Start with an arginine. It belongs to the target, it sits near the end of a surface helix with a lysine beside it, and it offers a binder two things at once: a positive charge to pair with, and a long side chain to lie against. The starting binder used both.

The target is a GGDEF domain-containing protein from Aeromonas; domains of this family are best known for making the signaling molecule cyclic di-GMP. The binder is a 63-residue minibinder. Every structure and every ranking below was computed, and nothing was measured.

Target sequence: MTGLVKHGSIKYAALIEFDRMRRSGEHFFIAMIDLNHFKSVNDSYGHAIGDVVIGTIATLLRKRLRRSDKAGRYGGEEFMVVLPKCSAMDAKLLIESILGSFRDIHFSAGQQSFSCTFSTGIACSSTGYADADMMMNASDQRLYKAKRSGRNRVCVNIEGE
Starting binder sequence: EFVLVFSEETLKALAQFFVAQGEALRELMLDYLEDMPPEQRERFLELFKKYREERRRRRRRRR

This is the structural model for those sequences.
Amino acid sequence: MTGLVKHGSIKYAALIEFDRMRRSGEHFFIAMIDLNHFKSVNDSYGHAIGDVVIGTIATLLRKRLRRSDKAGRYGGEEFMVVLPKCSAMDAKLLIESILGSFRDIHFSAGQQSFSCTFSTGIACSSTGYADADMMMNASDQRLYKAKRSGRNRVCVNIEGE
Amino acid sequence: EFVLVFSEETLKALAQFFVAQGEALRELMLDYLEDMPPEQRERFLELFKKYREERRRRRRRRR
């Protein structure tokens, strides 16, 4: 179904980058992305249409990410992106640009048309996480905040939240 | 490296999606094709041509 790296592979990429950050001092970002209302898409239009939506975000990620960036499907409707060597603003702007492109797409299912959005949480390694798992958890917590704040947005909040 | 592998059902849905878009999402379609294995790319193009002709025939009949 999907063409992105498998769940285990993207998690492994995050672990490798965390270790590299510890050795080099070069900070990196993890973005956790979740499609909004994807269960409703599958329920309304079927599995094949849901797969078109998944393939679309996967293709947009591949085209917009640098070769040094990694992206993979983390769950059924979740993606994780590992972004080495960028600023917090650059990471946010990159993901927001992808979101803008994605939400402007009108998907077709027979005579019906619909659009989708996603929500994102971004964590920066400079916050000082004990390990990559804690950093991934932080990105997930920010994703949850993005969802609670209205969805269709990127949360990179690093202060006291 | 990204490689998209789809079921036959999903390839059909994808081809129908791009037929419905006309030229509006041509660049996205080319990006998808770039991400597919060659045999799925060939299958997609077959389906795309088929559905495009079917849509043209339906539009003519409605007139």

That arginine is R62, and its neighbor is K63. Around them the site is mostly greasy or small: A48, V52, G55, A58, T59 and L61 on helices, with I105 and F107 further along. D51 adds one negative charge. The binder met this surface with a short strand, a loop and two helices. Each mutant below changed one residue of the incumbent, the best design at that point.

## F17→A

The binder's F17, on its first helix, lay against the target's V52, I105 and F107. The mutation cut this large aromatic ring down to a single methyl group.

The mutant ranked worse, and the incumbent stayed. The model gave A17 no well-defined contacts. Probably alanine was too small to cover three greasy residues.

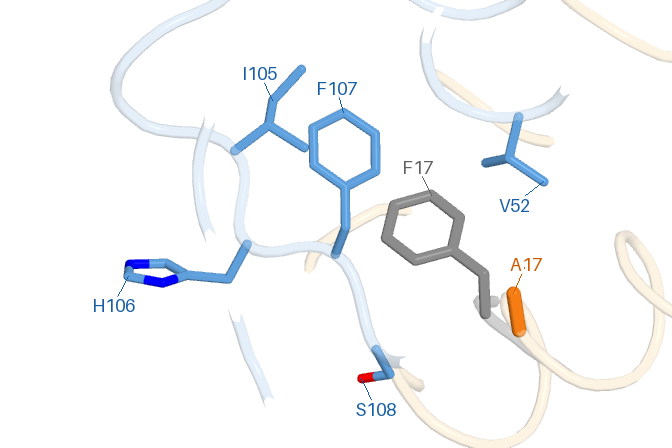
F17→A beside target residues V52, I105 and F107, with the old side chain in gray, the new one in orange and the target in blue. Throughout, dashed lines are the polar contacts of just the one model drawn; only those that persist from model to model count as bonds in the text.

## L4→M

The binder's L4, on its strand, touched the target's G3. Methionine is also greasy, but longer and unbranched.

This one ranked worse too, so the incumbent was unchanged. M4 had no reliable placement in the model. Greasiness was kept, so the change of shape may be what hurt.

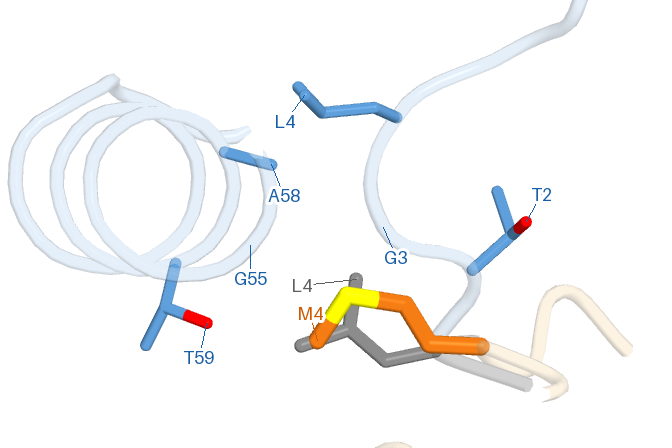
L4→M on the binder's strand, near target residues G3, G55 and A58.

## F2→N

Near the start of the binder's strand, F2 covered the target's L4, L61, R62 and A71. The mutation put a small polar amide there.

Against the incumbent, the mutant ranked worse and was dropped. None of the old contacts was confidently replaced. A likely reason is that asparagine is too polar and too small for a mostly greasy patch.

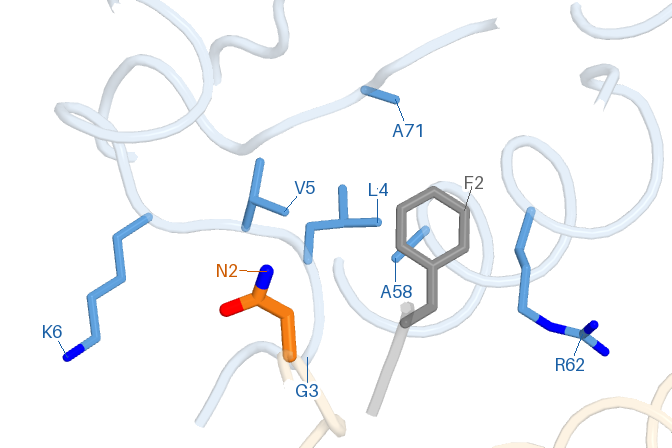
F2→N, laid onto the earlier design's pose, near target residues L4, R62 and A71.

## L14→K

L14 sat on the binder's first helix, against the target's V52. Lysine brought a long chain with a positive charge at its tip.

The incumbent held, because the mutant ranked worse. K14 settled into no dependable contact. Valine offers a charge nothing to pair with, which probably counted against lysine.

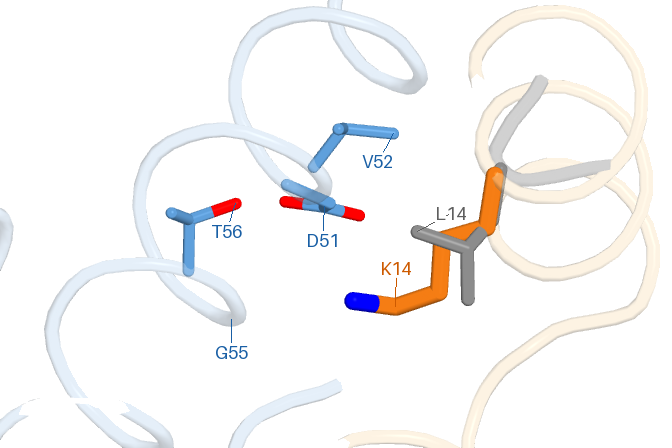
L14→K, laid onto the earlier design's pose, near target residues D51, V52 and G55.

## A13→F

Next door on the same helix, the binder's A13 rested against the target's A48: two small side chains facing each other. The mutation swapped in a full aromatic ring.

Again the mutant ranked worse, and the incumbent went forward. The model could not place F13 with confidence. The ring was perhaps simply too big for a spot that had held a methyl group.

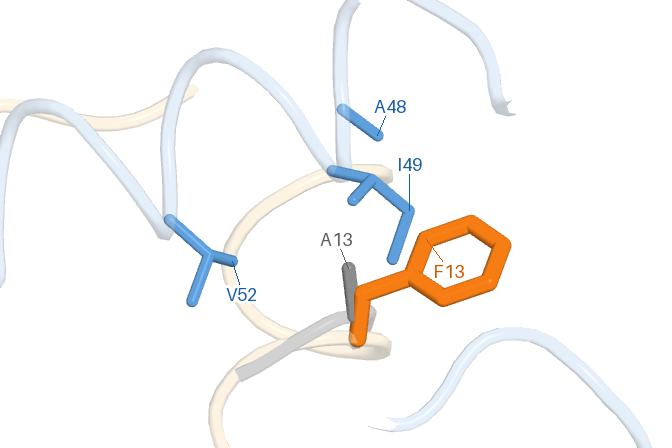
A13→F on the binder's first helix, near target residues A48, I49 and V52.

## L4→F

Back to the binder's L4 and its contact with the target's G3. This time the replacement was phenylalanine, greasy like leucine but larger and aromatic.

The mutant ranked level with the incumbent, which therefore stayed in place. F4 kept G3 and added A58, while the binder's E34, elsewhere, lost its salt bridge with K63. The gain and the loss may have offset each other.

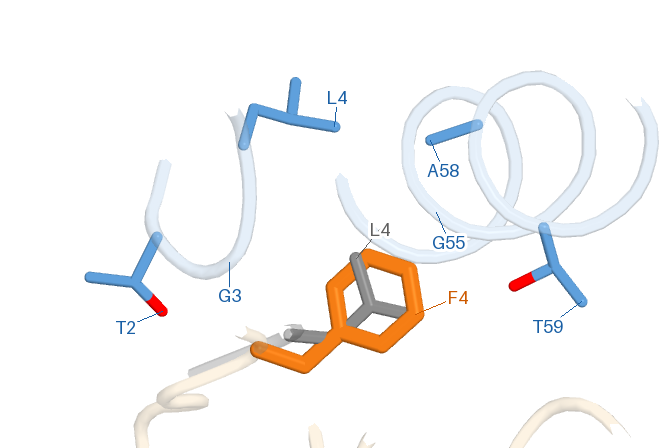
L4→F on the binder's strand, near target residues G3 and A58.

## E9→W

The binder's E9, at the first helix, lay alongside the target's A48. The mutation replaced an acid with the largest side chain of all.

It ranked worse, leaving the incumbent as it was. W9 found no contact the model could stand behind. Size is the likely problem, as a small alanine gives a tryptophan little to cover.

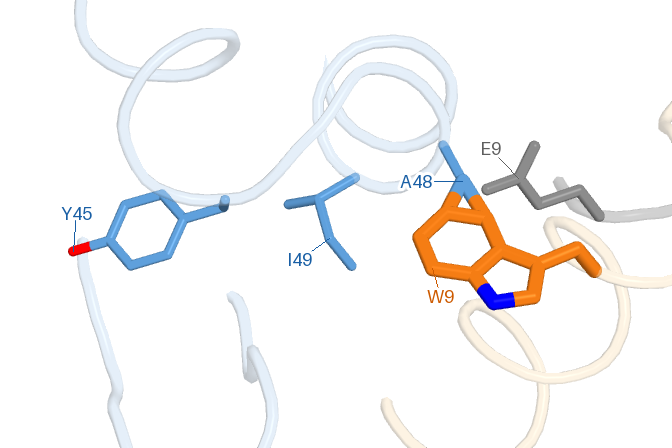
E9→W on the binder's first helix, near target residues Y45, A48 and I49.

## Q21→L

Q21, on the binder's first helix, used its side chain to hydrogen-bond to the backbone of the target's H106. Leucine is close in size but wholly nonpolar.

The mutant ranked worse and was not kept. No sure contact took the place of the hydrogen bond. Leucine's side chain cannot form one, and that probably explains the drop.

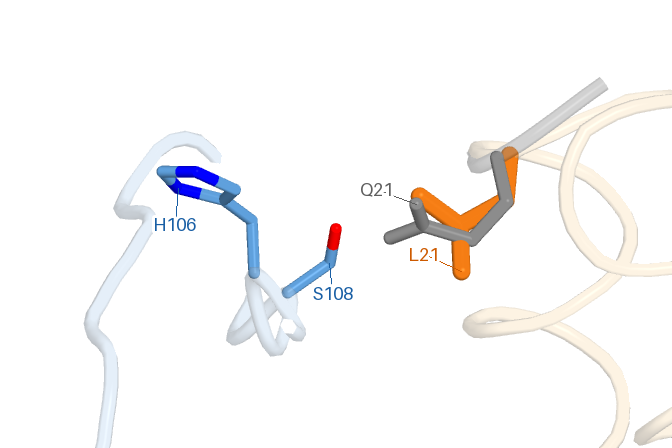
Q21→L on the binder's first helix, near target residues H106 and S108.

## E34→R

Now the arginine from the opening. The binder's E34, on its second helix, formed salt bridges with both R62 and K63. The mutation reversed its charge, setting a positive side chain in front of two positive residues.

The mutant ranked better and became the new incumbent. R34 ended up close to R62, like charge near like charge. Elsewhere, the binder's E27 gained a salt bridge with K63, and D35 lost its hydrogen bond to T59. These contacts do not account for the result; on charge alone, one would have expected the reverse.

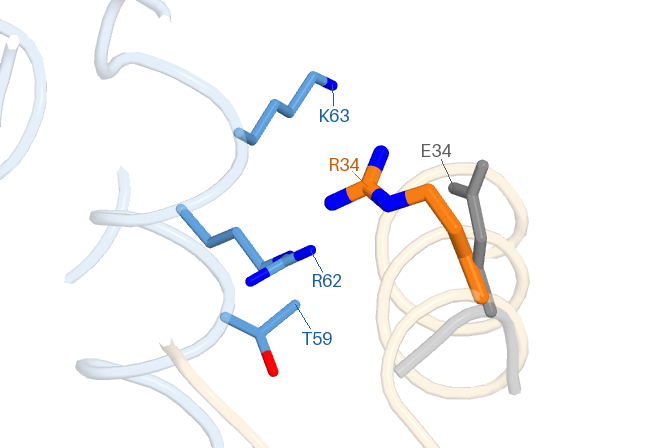
E34→R on the binder's second helix, near target residues T59, R62 and K63.

## F6→A

The binder's F6, in the loop between strand and first helix, touched the target's G55. Alanine removed the ring.

The mutant ranked far worse, and the incumbent, now carrying R34, stayed. A6 made no contact the model was sure of. The loss of aromatic bulk is the plain suspect.

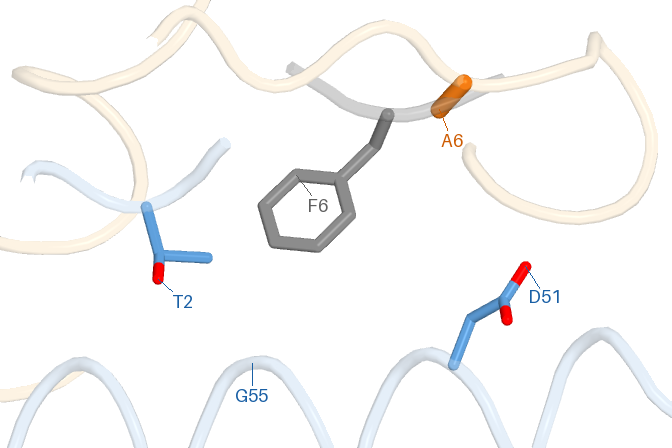
F6→A in the binder's loop, near target residues T2, D51 and G55.

## L14→M

L14 came up again, still against the target's V52. Methionine, unlike the lysine tried earlier, is uncharged and greasy.

Even so, it ranked worse, and the incumbent did not change. M14 had no trustworthy position. Being greasy was evidently not enough here, so leucine's more compact shape may matter as well.

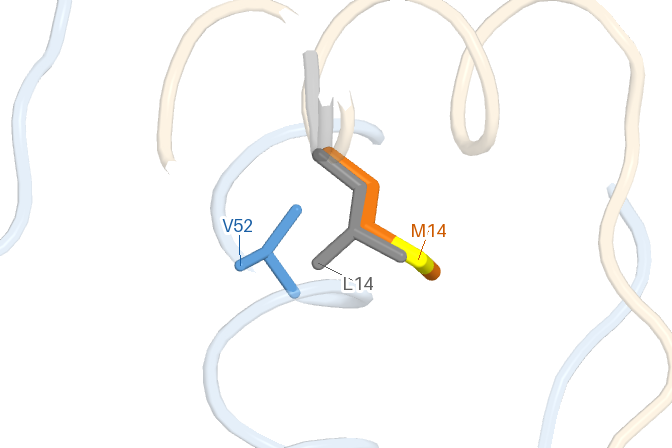
L14→M on the binder's first helix, near target residue V52.

## F2→D

In this incumbent the binder's F2 reached the target's L4, A58, L61, R62 and A71. Aspartate would put a negative charge among them, with R62 as a possible partner.

The mutant ranked far worse and was set aside. D2 formed no confident salt bridge, or any other contact. One positive neighbor probably could not make up for the lost greasy cover.

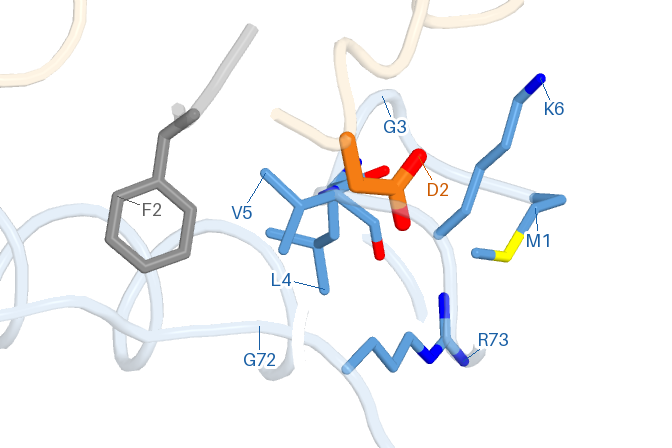
F2→D, laid onto the earlier design's pose, near target residues G3, L4 and G72.

## F2→S

The same phenylalanine, with the same five contacts, was then replaced by serine: small, polar and uncharged.

This mutant also ranked far worse, and the incumbent was retained. S2 had no firm contacts. With no charge to blame this time, the missing greasy bulk looks like the common thread at this position.

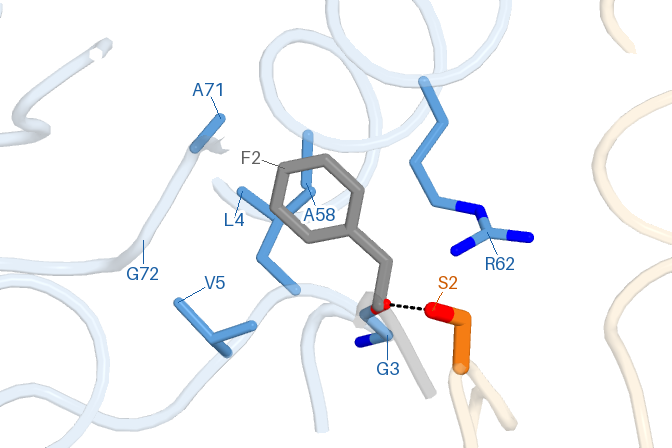
F2→S on the binder's strand, near target residues L4, A58, R62 and A71.

## T10→S

The binder's T10, on its first helix, hydrogen-bonded to the target's D51 and lay against it. Serine keeps the hydroxyl and drops one methyl group.

The mutant ranked better and took over as the incumbent. S10 kept both the hydrogen bond and the contact with D51, while the binder's F6 lost its touch on G55. Nothing in these contacts explains the improvement.

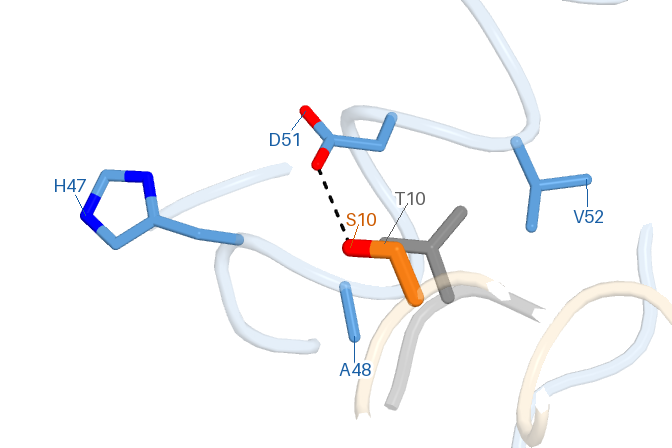
T10→S on the binder's first helix, near target residues A48, D51 and V52.

## D35→L

The binder's D35, on its second helix, lay against R62 and formed a salt bridge with it. Leucine gave up that charge for a greasy side chain.

It ranked better, so L35 joined R34 and S10 in the incumbent. L35 lay against both T59 and R62, and the binder's L4 picked up G55. Wider nonpolar contact may have been worth more than the lost salt bridge.

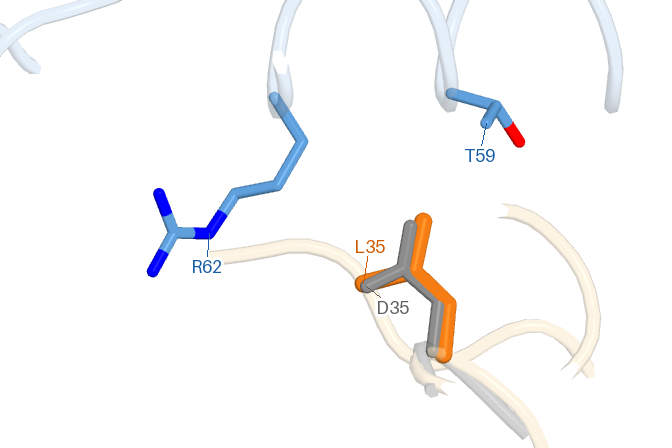
D35→L on the binder's second helix, near target residues T59 and R62.

## F6→W

The binder's F6 now touched the target's D51. Tryptophan is aromatic too, and larger.

The mutant ranked worse, and the incumbent stood. Yet W6 reached M1, D51, V52 and G55, and the binder's Y32 gained a hydrogen bond to the backbone of G55. L4 exchanged G55 for G3. More contacts came with a poorer ranking, and the contacts do not say why.

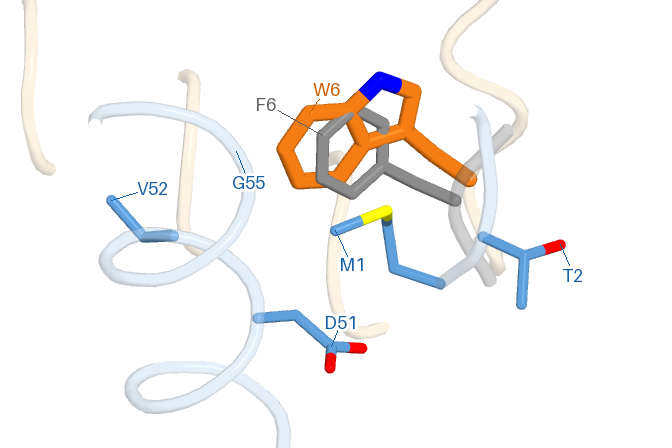
F6→W in the binder's loop, near target residues M1, D51, V52 and G55.

## The best design

The overall best was the incumbent with R34, S10 and L35. It ranked far better than the start, by prediction only.

Final binder sequence: EFVLVFSEESLKALAQFFVAQGEALRELMLDYLRLMPPEQRERFLELFKKYREERRRRRRRRR

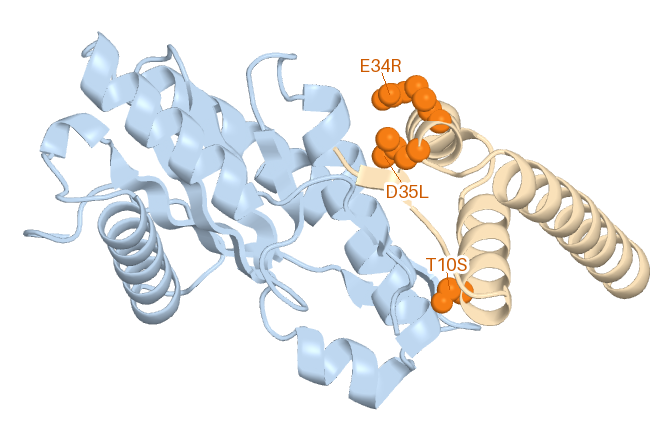
The whole final complex, with the target in pale blue, the binder in pale orange and the side chains that differ from the start as orange spheres.

## What this target wants from a binder

The predictions favor a large aromatic at position 2, over the patch around L61 and A71; asparagine, serine and aspartate all ranked lower there. They favor phenylalanine at 17, against V52, I105 and F107, and at 6, where alanine fared very badly and tryptophan also lost ground. Leucine suits 14, facing V52, better than lysine or methionine. At 4, leucine and phenylalanine came out even, and methionine fell behind.

Near A48, avoid bulk: keep alanine at 13 and glutamate at 9. Keep a side chain at 21 that can hydrogen-bond to the backbone of H106, as glutamine does. At 10, facing D51, a small hydroxyl works, with serine ahead of threonine.

Around R62, don't assume that acids are best. Leucine at 35 and arginine at 34 each ranked above the acid they replaced, though the arginine result remains unexplained and rests on a single mutant.